The target is an RNase A-like domain-containing protein from Serratia.

Target sequence: MHGAKAKEELAARLKSTEHLVRKPNAVSSFSNINLAEASISNALKVNKEWIKLWAAGQPRHNLVIAYDTGKVIGYTLFRGSDKLVNATKVKVVLKYETYNGKSYYILTAFPEV

Starting antibody Fv, numbered sequentially along each chain: VH: QVQLVQSGGGVVQPGRSLKLSCLASGYTFTKYSMNWVKQRPGRGLEWIGRIDPKDGETHYNQDFKDRFTISRDKSKNTLYLQMNSLRPEDTAVYYCARIQGPVLSDWGQGTLVTVSS VL: DIQMTQSPSTLSASVGDRVTITCKASENIYSYLSWYQQKPGKAPKLLIYGVKSLYTGVPSRFSGSGSGTDFTLTISSLQPDDFATYYCGQGSSTPPTFGQGTKVEVK

Predicted complex (target, then binder):
Amino acid sequence: MHGAKAKEELAARLKSTEHLVRKPNAVSSFSNINLAEASISNALKVNKEWIKLWAAGQPRHNLVIAYDTGKVIGYTLFRGSDKLVNATKVKVVLKYETYNGKSYYILTAFPEV
Amino acid sequence: QVQLVQSGGGVVQPGRSLKLSCLASGYTFTKYSMNWVKQRPGRGLEWIGRIDPKDGETHYNQDFKDRFTISRDKSKNTLYLQMNSLRPEDTAVYYCARIQGPVLSDWGQGTLVTVSS
Amino acid sequence: DIQMTQSPSTLSASVGDRVTITCKASENIYSYLSWYQQKPGKAPKLLIYGVKSLYTGVPSRFSGSGSGTDFTLTISSLQPDDFATYYCGQGSSTPPTFGQGTKVEVK
């Protein structure tokens, strides 16, 4: 149901980056906001002790974590391809920085094959 | 101060069994998964498996699950590795280690097991 | 299983040298990369976790870099205490796996 519309949107995003020196090889999108929120929440939960250890160092570098949900949560379109690939993993990038009483925040998240 | 003190090694003949011990102190034993790691002489590190000390749930490297069993005694803060049907290639130093997230942050001193005829 | 390949296997160096050890994973391991130091007859010790974070008590001459599948451990000025074998390890998937090791020895 989402395939043709999602593919058109992702293809447009790939085209919009064609001019970049370090253009991305792929773009991705979550199937919906509920799946995005659930998968990100689960990634944070399963990586809780890891995040705690990383944050204790007051790091100047981001932490990149992942979680394989075992189910389709989104789609990826690779440059040069006309087919969506199902993504079951969520990648979450955390940035250390004190904000509103918290020591880190989610910089970005996206589904990944 | 986290301490992991190992015992139970020695020289044994092929086909015999051995049980290694790892006594933990300096932290809440039930809060962290515990691991066993094998290192053969002049070789790298091989993960054997882990146990959650709270409920005893185990996960094994497929290469070891048929002959090696990980267990613990919560009342003694002790981790065990039962090794059965020992072979010469099991000759190695065996380490217990505490995991924090995905990293082996604290290691025991190692126990040498020698399997020879 | 994720294969971890270190380079070089052995490295001869002098005190004061800048030492670089590389580690390549067979697939993306995100930030789940650690470095361990092991001296003869001793257990491994955690040096670096999360690619770049120094574990407690590790001197600042040690640093980590990289992302995805390619990672580097650097010792900015080698000290006598640094002659040892170094291992990278991944914790992204089970079983956790290690590189084959890099021995840093006196030139």

All structures and outcomes here are computed predictions about the binding interface, not measurements.

Trial 1 combines heavy-chain P102T with light-chain Y30G, Y49H and S53K. Heavy-chain P102 rests on target W50. Light-chain Y30 lies against target V64, A66, K91 and E112 and hydrogen-bonds to E112, Y49 touches target L53 and W54 and hydrogen-bonds to the L53 backbone, and S53 hydrogen-bonds to target H61. Compared with the starting design, the set is predicted to reduce affinity sharply. No reliable pose emerges. Losing both tyrosines plausibly costs packing and hydrogen bonds, but no substitution is isolated.

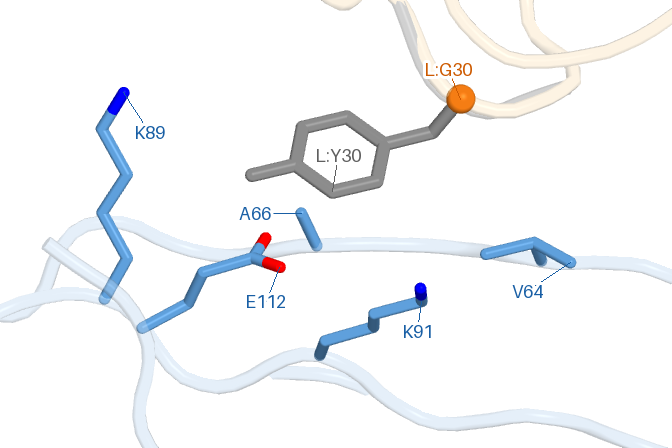
Light-chain Y30G, overlaid on the starting pose near target V64, A66, K91 and E112, with the old side chain gray, the new orange and target residues blue. Here and below, any dashes link polar atoms that lie close in one sampled model; a bond that most other predictions lack is treated as absent in the text.

Trial 2 makes light-chain S31W. This CDR-L1 serine sits against V64 in a target strand, pairing backbone to backbone and adding a side-chain hydrogen bond to the V64 backbone. In the model, the substitution greatly hinders binding. Its placement is uncertain; an indole is probably too bulky for so close an approach.

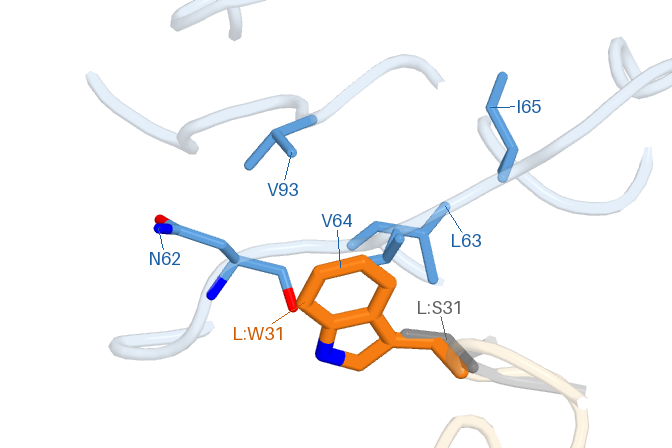
Light-chain S31W, overlaid on the starting pose near target L63, V64 and I65.

Trial 3 tries light-chain S31P, replacing the same serine beside target V64. The predicted binder is likely far looser than the incumbent, and no dependable pose is found. Proline lacks both the hydroxyl and the backbone NH, so it probably disrupts pairing with the strand.

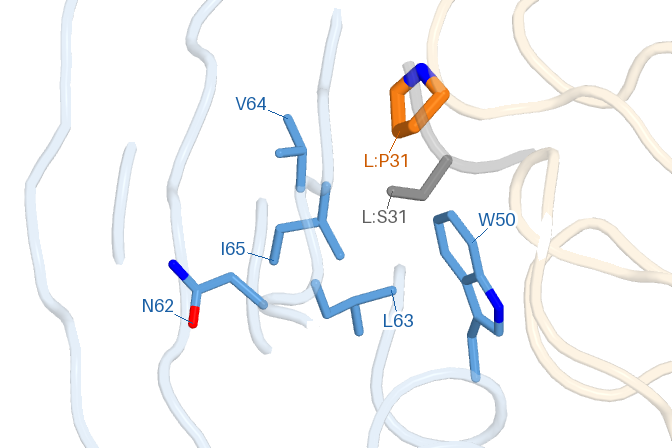
Light-chain S31P near target W50, L63 and V64.

Trial 4 combines heavy-chain P102L with light-chain Y30F, Y32F and K52T. P102 touches target W50, Y30 hydrogen-bonds to target E112, and K52 rests on target H61. Light-chain Y32 lies against target W50 and I65 and hydrogen-bonds to N47 and the A66 backbone. With these substitutions, the complex is expected to be much less stable. The model cannot place the binder confidently. The missing tyrosine hydroxyls may matter, though the other changes could contribute.

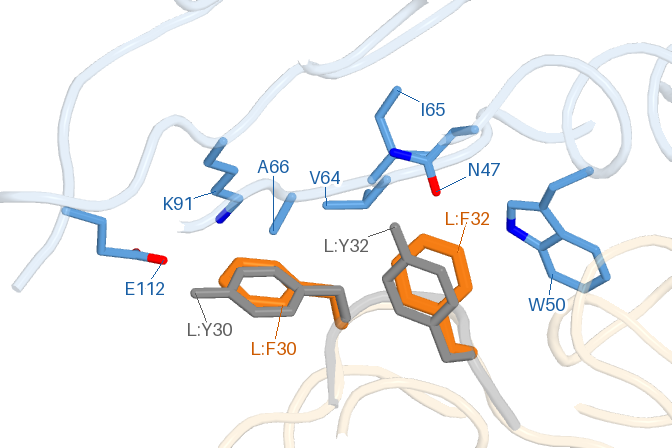
Light-chain Y32F and Y30F, overlaid on the starting pose near target N47, W50, A66 and E112.

Trial 5 pairs heavy-chain D52N and Q100R. D52 has no consistent target contact, and Q100, in CDR-H3, grazes L53 on a target helix. The pair is predicted to enhance affinity and becomes the incumbent. R100 now packs against L53, while N52 stays clear of the target. Arginine's longer aliphatic stem may cover the leucine better, but the two effects are not separated.

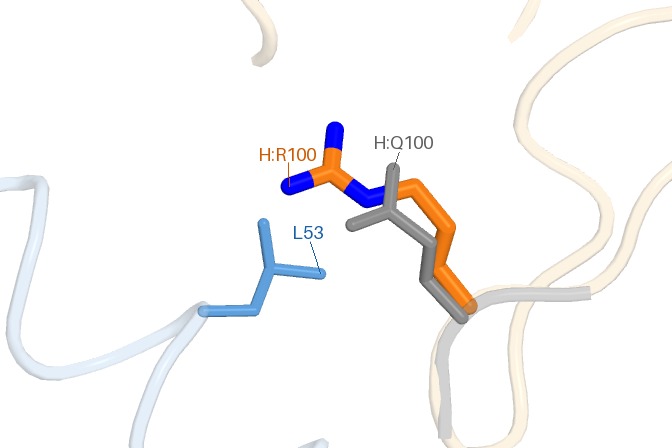
Heavy-chain Q100R beside target L53.

Trial 6 makes light-chain G50S, at a CDR-L2 glycine that just brushes target W50. For this binder, the substitution is modelled to hinder binding severely. No trustworthy pose results. Even a small side chain may disturb the fit or the loop's shape here.

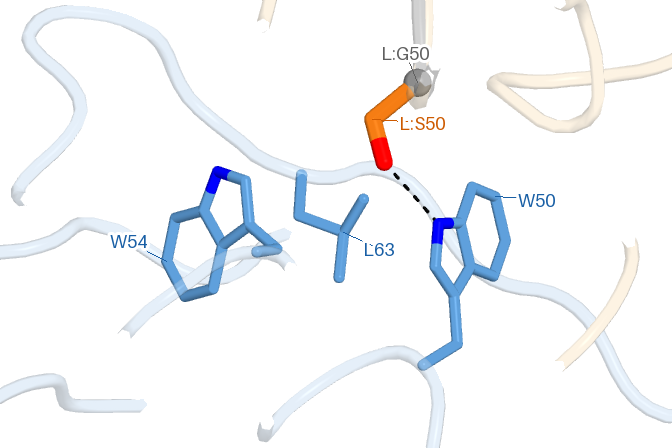
Light-chain G50S near target W50, W54 and L63.

Trial 7 combines heavy-chain R100K and P102V with light-chain S31E and Y49F. R100 and Y49 touch target L53, with Y49 hydrogen-bonding to its backbone. P102 and S31 touch target W50, and S31 still pairs with target V64. The computed outcome is a far looser binder than the incumbent, without a settled pose. A longer residue at light-chain 31 and the lost Y49 hydroxyl are both plausible causes.

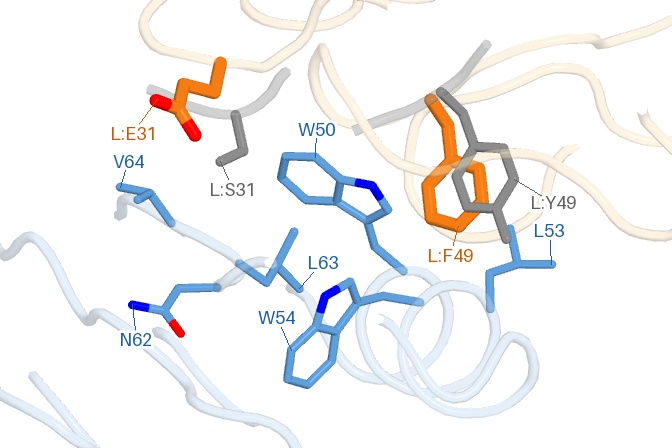
Light-chain S31E and Y49F near target W50, L53 and V64.

Trial 8 makes light-chain K52F, where the CDR-L2 lysine rests on H61 in a target loop. Once the binder acquires it, the complex is expected to be more stable, and the variant becomes the incumbent. F52 touches the same histidine. A flat, rigid ring probably suits the imidazole better than a flexible, charged chain.

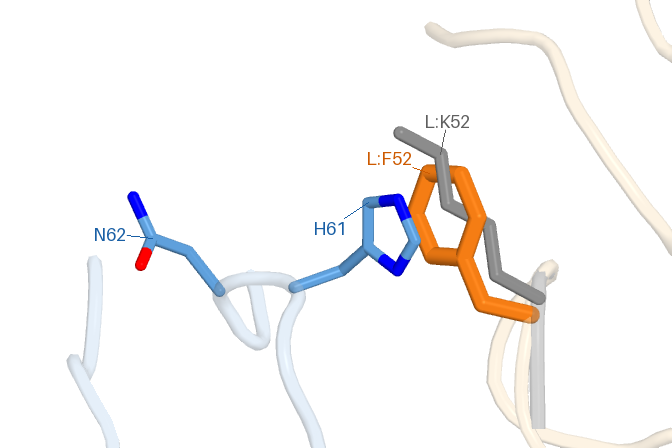
Light-chain K52F beside target H61 and N62.

Trial 9 pairs heavy-chain Y32W with light-chain S31G. Heavy-chain Y32 has no regular target contact, while S31 touches target W50 and V64 and hydrogen-bonds to the V64 backbone. The pair is predicted to reduce affinity greatly. W32 reaches target E49, but G31 keeps only the backbone pairing. Losing serine's packing and hydroxyl probably hurts, and the tryptophan may carry its own cost.

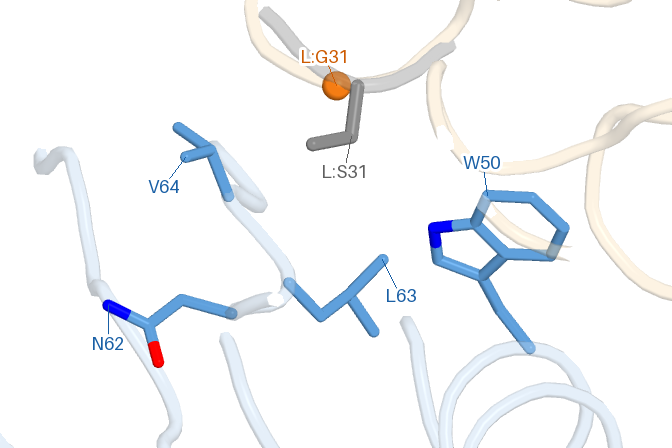
Light-chain S31G near target W50, L63 and V64.

Trial 10 combines heavy-chain S33K, I99D and P102A with light-chain S92Y. Of the old residues, only P102 steadily touches the target, at W50. In the model, the set helps binding, and all of it passes into the incumbent. A102 keeps the W50 contact, Y92 in CDR-L3 reaches target A66, and light-chain Y32 now also packs on target N47. K33 and D99 make no lasting target contact. Added aromatic coverage of the strand may explain the gain, though no substitution can take sole credit.

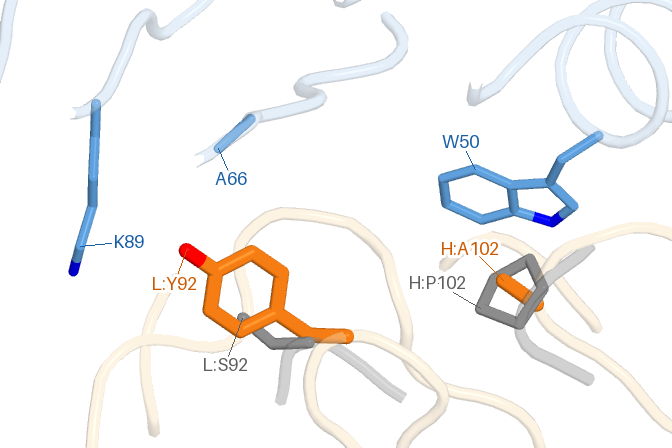
Heavy-chain P102A and light-chain S92Y near target W50, A66 and K89.

Trial 11 makes light-chain Y32N. The tyrosine spans target N47, W50, I65 and A66, hydrogen-bonding to N47 and the A66 backbone. By prediction, the variant is far looser than the incumbent, and its pose is unresolved. Asparagine is probably too short to bridge helix and strand.

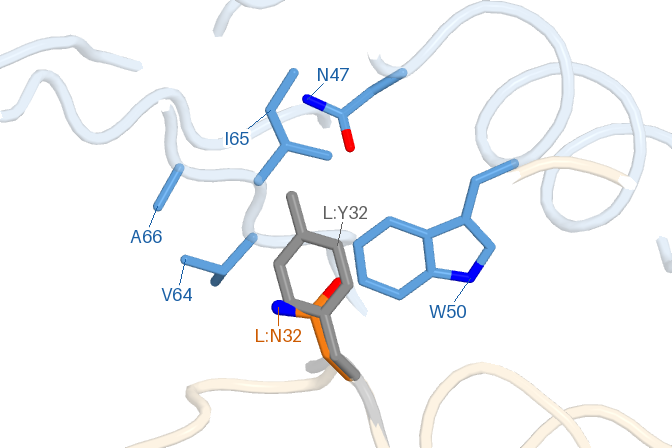
Light-chain Y32N near target N47, W50, I65 and A66.

Trial 12 combines heavy-chain Y32F, R100H and A102T with light-chain S53A. In the incumbent, heavy-chain Y32 leans on target E49, R100 forms a salt bridge with E49 and touches L53, and A102 meets target W50. S53 skims target W54 and P59. With this set, the complex is expected to be less stable. H100 keeps L53 but loses the salt bridge, F32 and T102 only graze their partners, and A53 loses touch. Light-chain Y30 gains packing on target E112, but the weaker hold on the helix probably outweighs it.

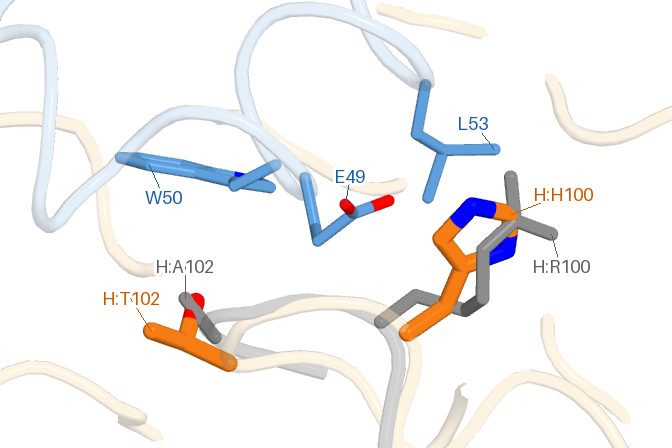
Heavy-chain R100H and A102T near target E49, W50 and L53.

Trial 13 combines heavy-chain E57D with light-chain S31D, F52Y and Y92S. E57 has no stable target contact. S31 touches target L63 and pairs with V64, F52 rests on target H61, and Y92 on target A66. The set is predicted to reduce affinity. D31 keeps the V64 hydrogen bonds, Y52 keeps H61, and D57 stays clear. The lost packing on L63 and A66 is the likeliest explanation.

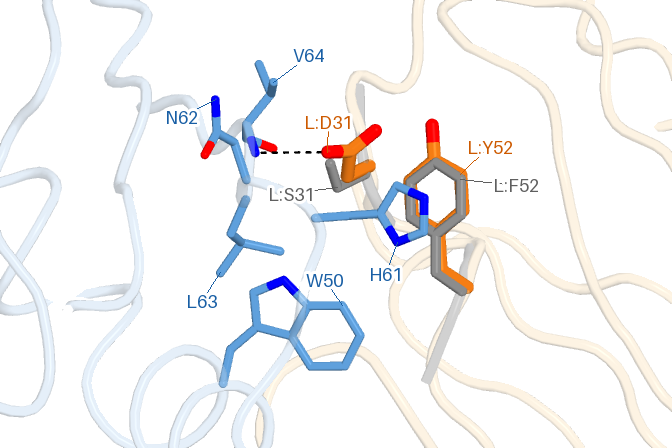
Light-chain S31D and F52Y near target H61, L63 and V64.

Trial 14 combines heavy-chain R100Y and G101Y with light-chain G50S and F52M. R100 engages target E49 and L53, G101 brushes target E49 and W50, G50 brushes W50, and F52 rests on target H61. In the model, the set strongly hinders binding. Y100 loses steady contact, Y101 only grazes W50, and M52 keeps H61. S50 touches target W54 and makes a backbone hydrogen bond to H61, while heavy-chain V103 meets L53. Light-chain Y32 and Y92 lose their packing on target N47 and A66, respectively. Filling the glycine positions may shift the fit, compounding the lost salt bridge.

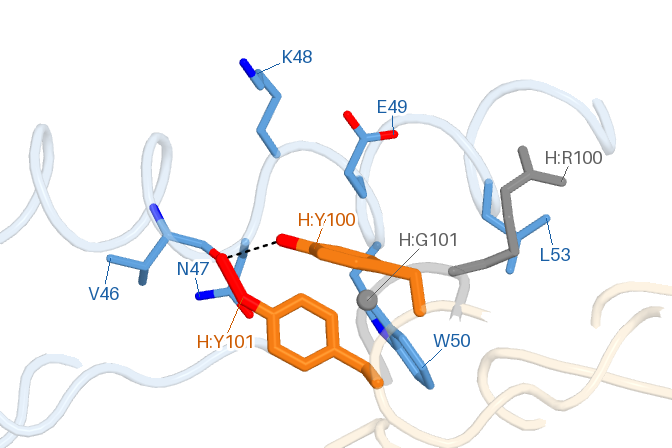
Heavy-chain R100Y and G101Y near target E49, W50 and L53.

Trial 15 makes light-chain S31G alone, where serine touches target L63 and V64 and hydrogen-bonds to the V64 backbone. The predicted binder is likely looser than the incumbent. G31 retains only the backbone pairing, and added packing by light-chain Y30 on target E112 and Y49 on target W54 does not compensate. The serine side chain itself appears to contribute.

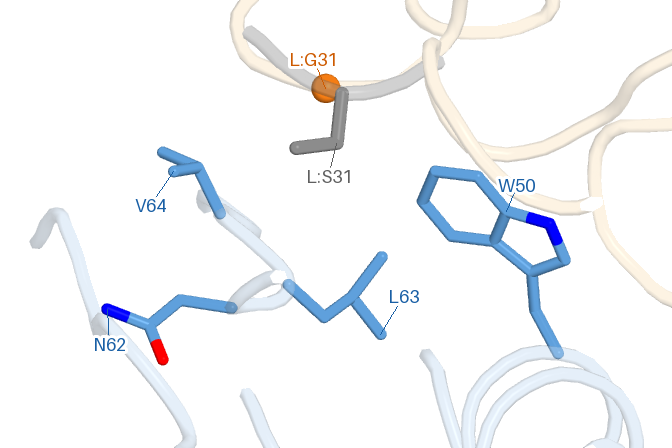
Light-chain S31G beside target W50, L63 and V64.

The best design comes from trial 10 and carries heavy-chain S33K, D52N, I99D, Q100R and P102A with light-chain K52F and S92Y. It is predicted to bind far better than the start, with a confidently modelled interface.

Final design: VH: QVQLVQSGGGVVQPGRSLKLSCLASGYTFTKYKMNWVKQRPGRGLEWIGRINPKDGETHYNQDFKDRFTISRDKSKNTLYLQMNSLRPEDTAVYYCARDRGAVLSDWGQGTLVTVSS VL: DIQMTQSPSTLSASVGDRVTITCKASENIYSYLSWYQQKPGKAPKLLIYGVFSLYTGVPSRFSGSGSGTDFTLTISSLQPDDFATYYCGQGYSTPPTFGQGTKVEVK

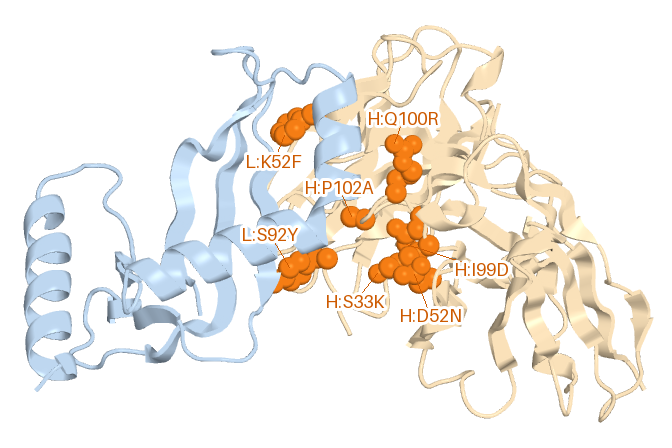
The final complex, with the target pale blue, the binder pale orange and side chains that differ from the start as orange spheres.

The predictions favor a binder that holds both the target's E49–W54 helical surface and its L63–A66 strand. Light-chain CDR-L1 carries much of this, with a small, hydrogen-bonding serine at 31 against target V64 and a tyrosine at 32 bridging helix and strand. Light-chain F52 supplies an aromatic face for target H61.

With less certainty, since these positions change only in groups, the predictions favor light-chain tyrosines at 30 for target E112, at 49 for L53 and at 92 for A66. On the heavy chain, they favor a long, positive arginine at 100 for target E49 and L53, tyrosine at 32 against E49, and a compact alanine at 102 against W50.

They disfavor bulk, proline or glycine at light-chain 31, shortening light-chain Y32, adding a side chain at light-chain G50, and combinations that strip the tyrosine hydroxyls or give up the salt bridge to target E49.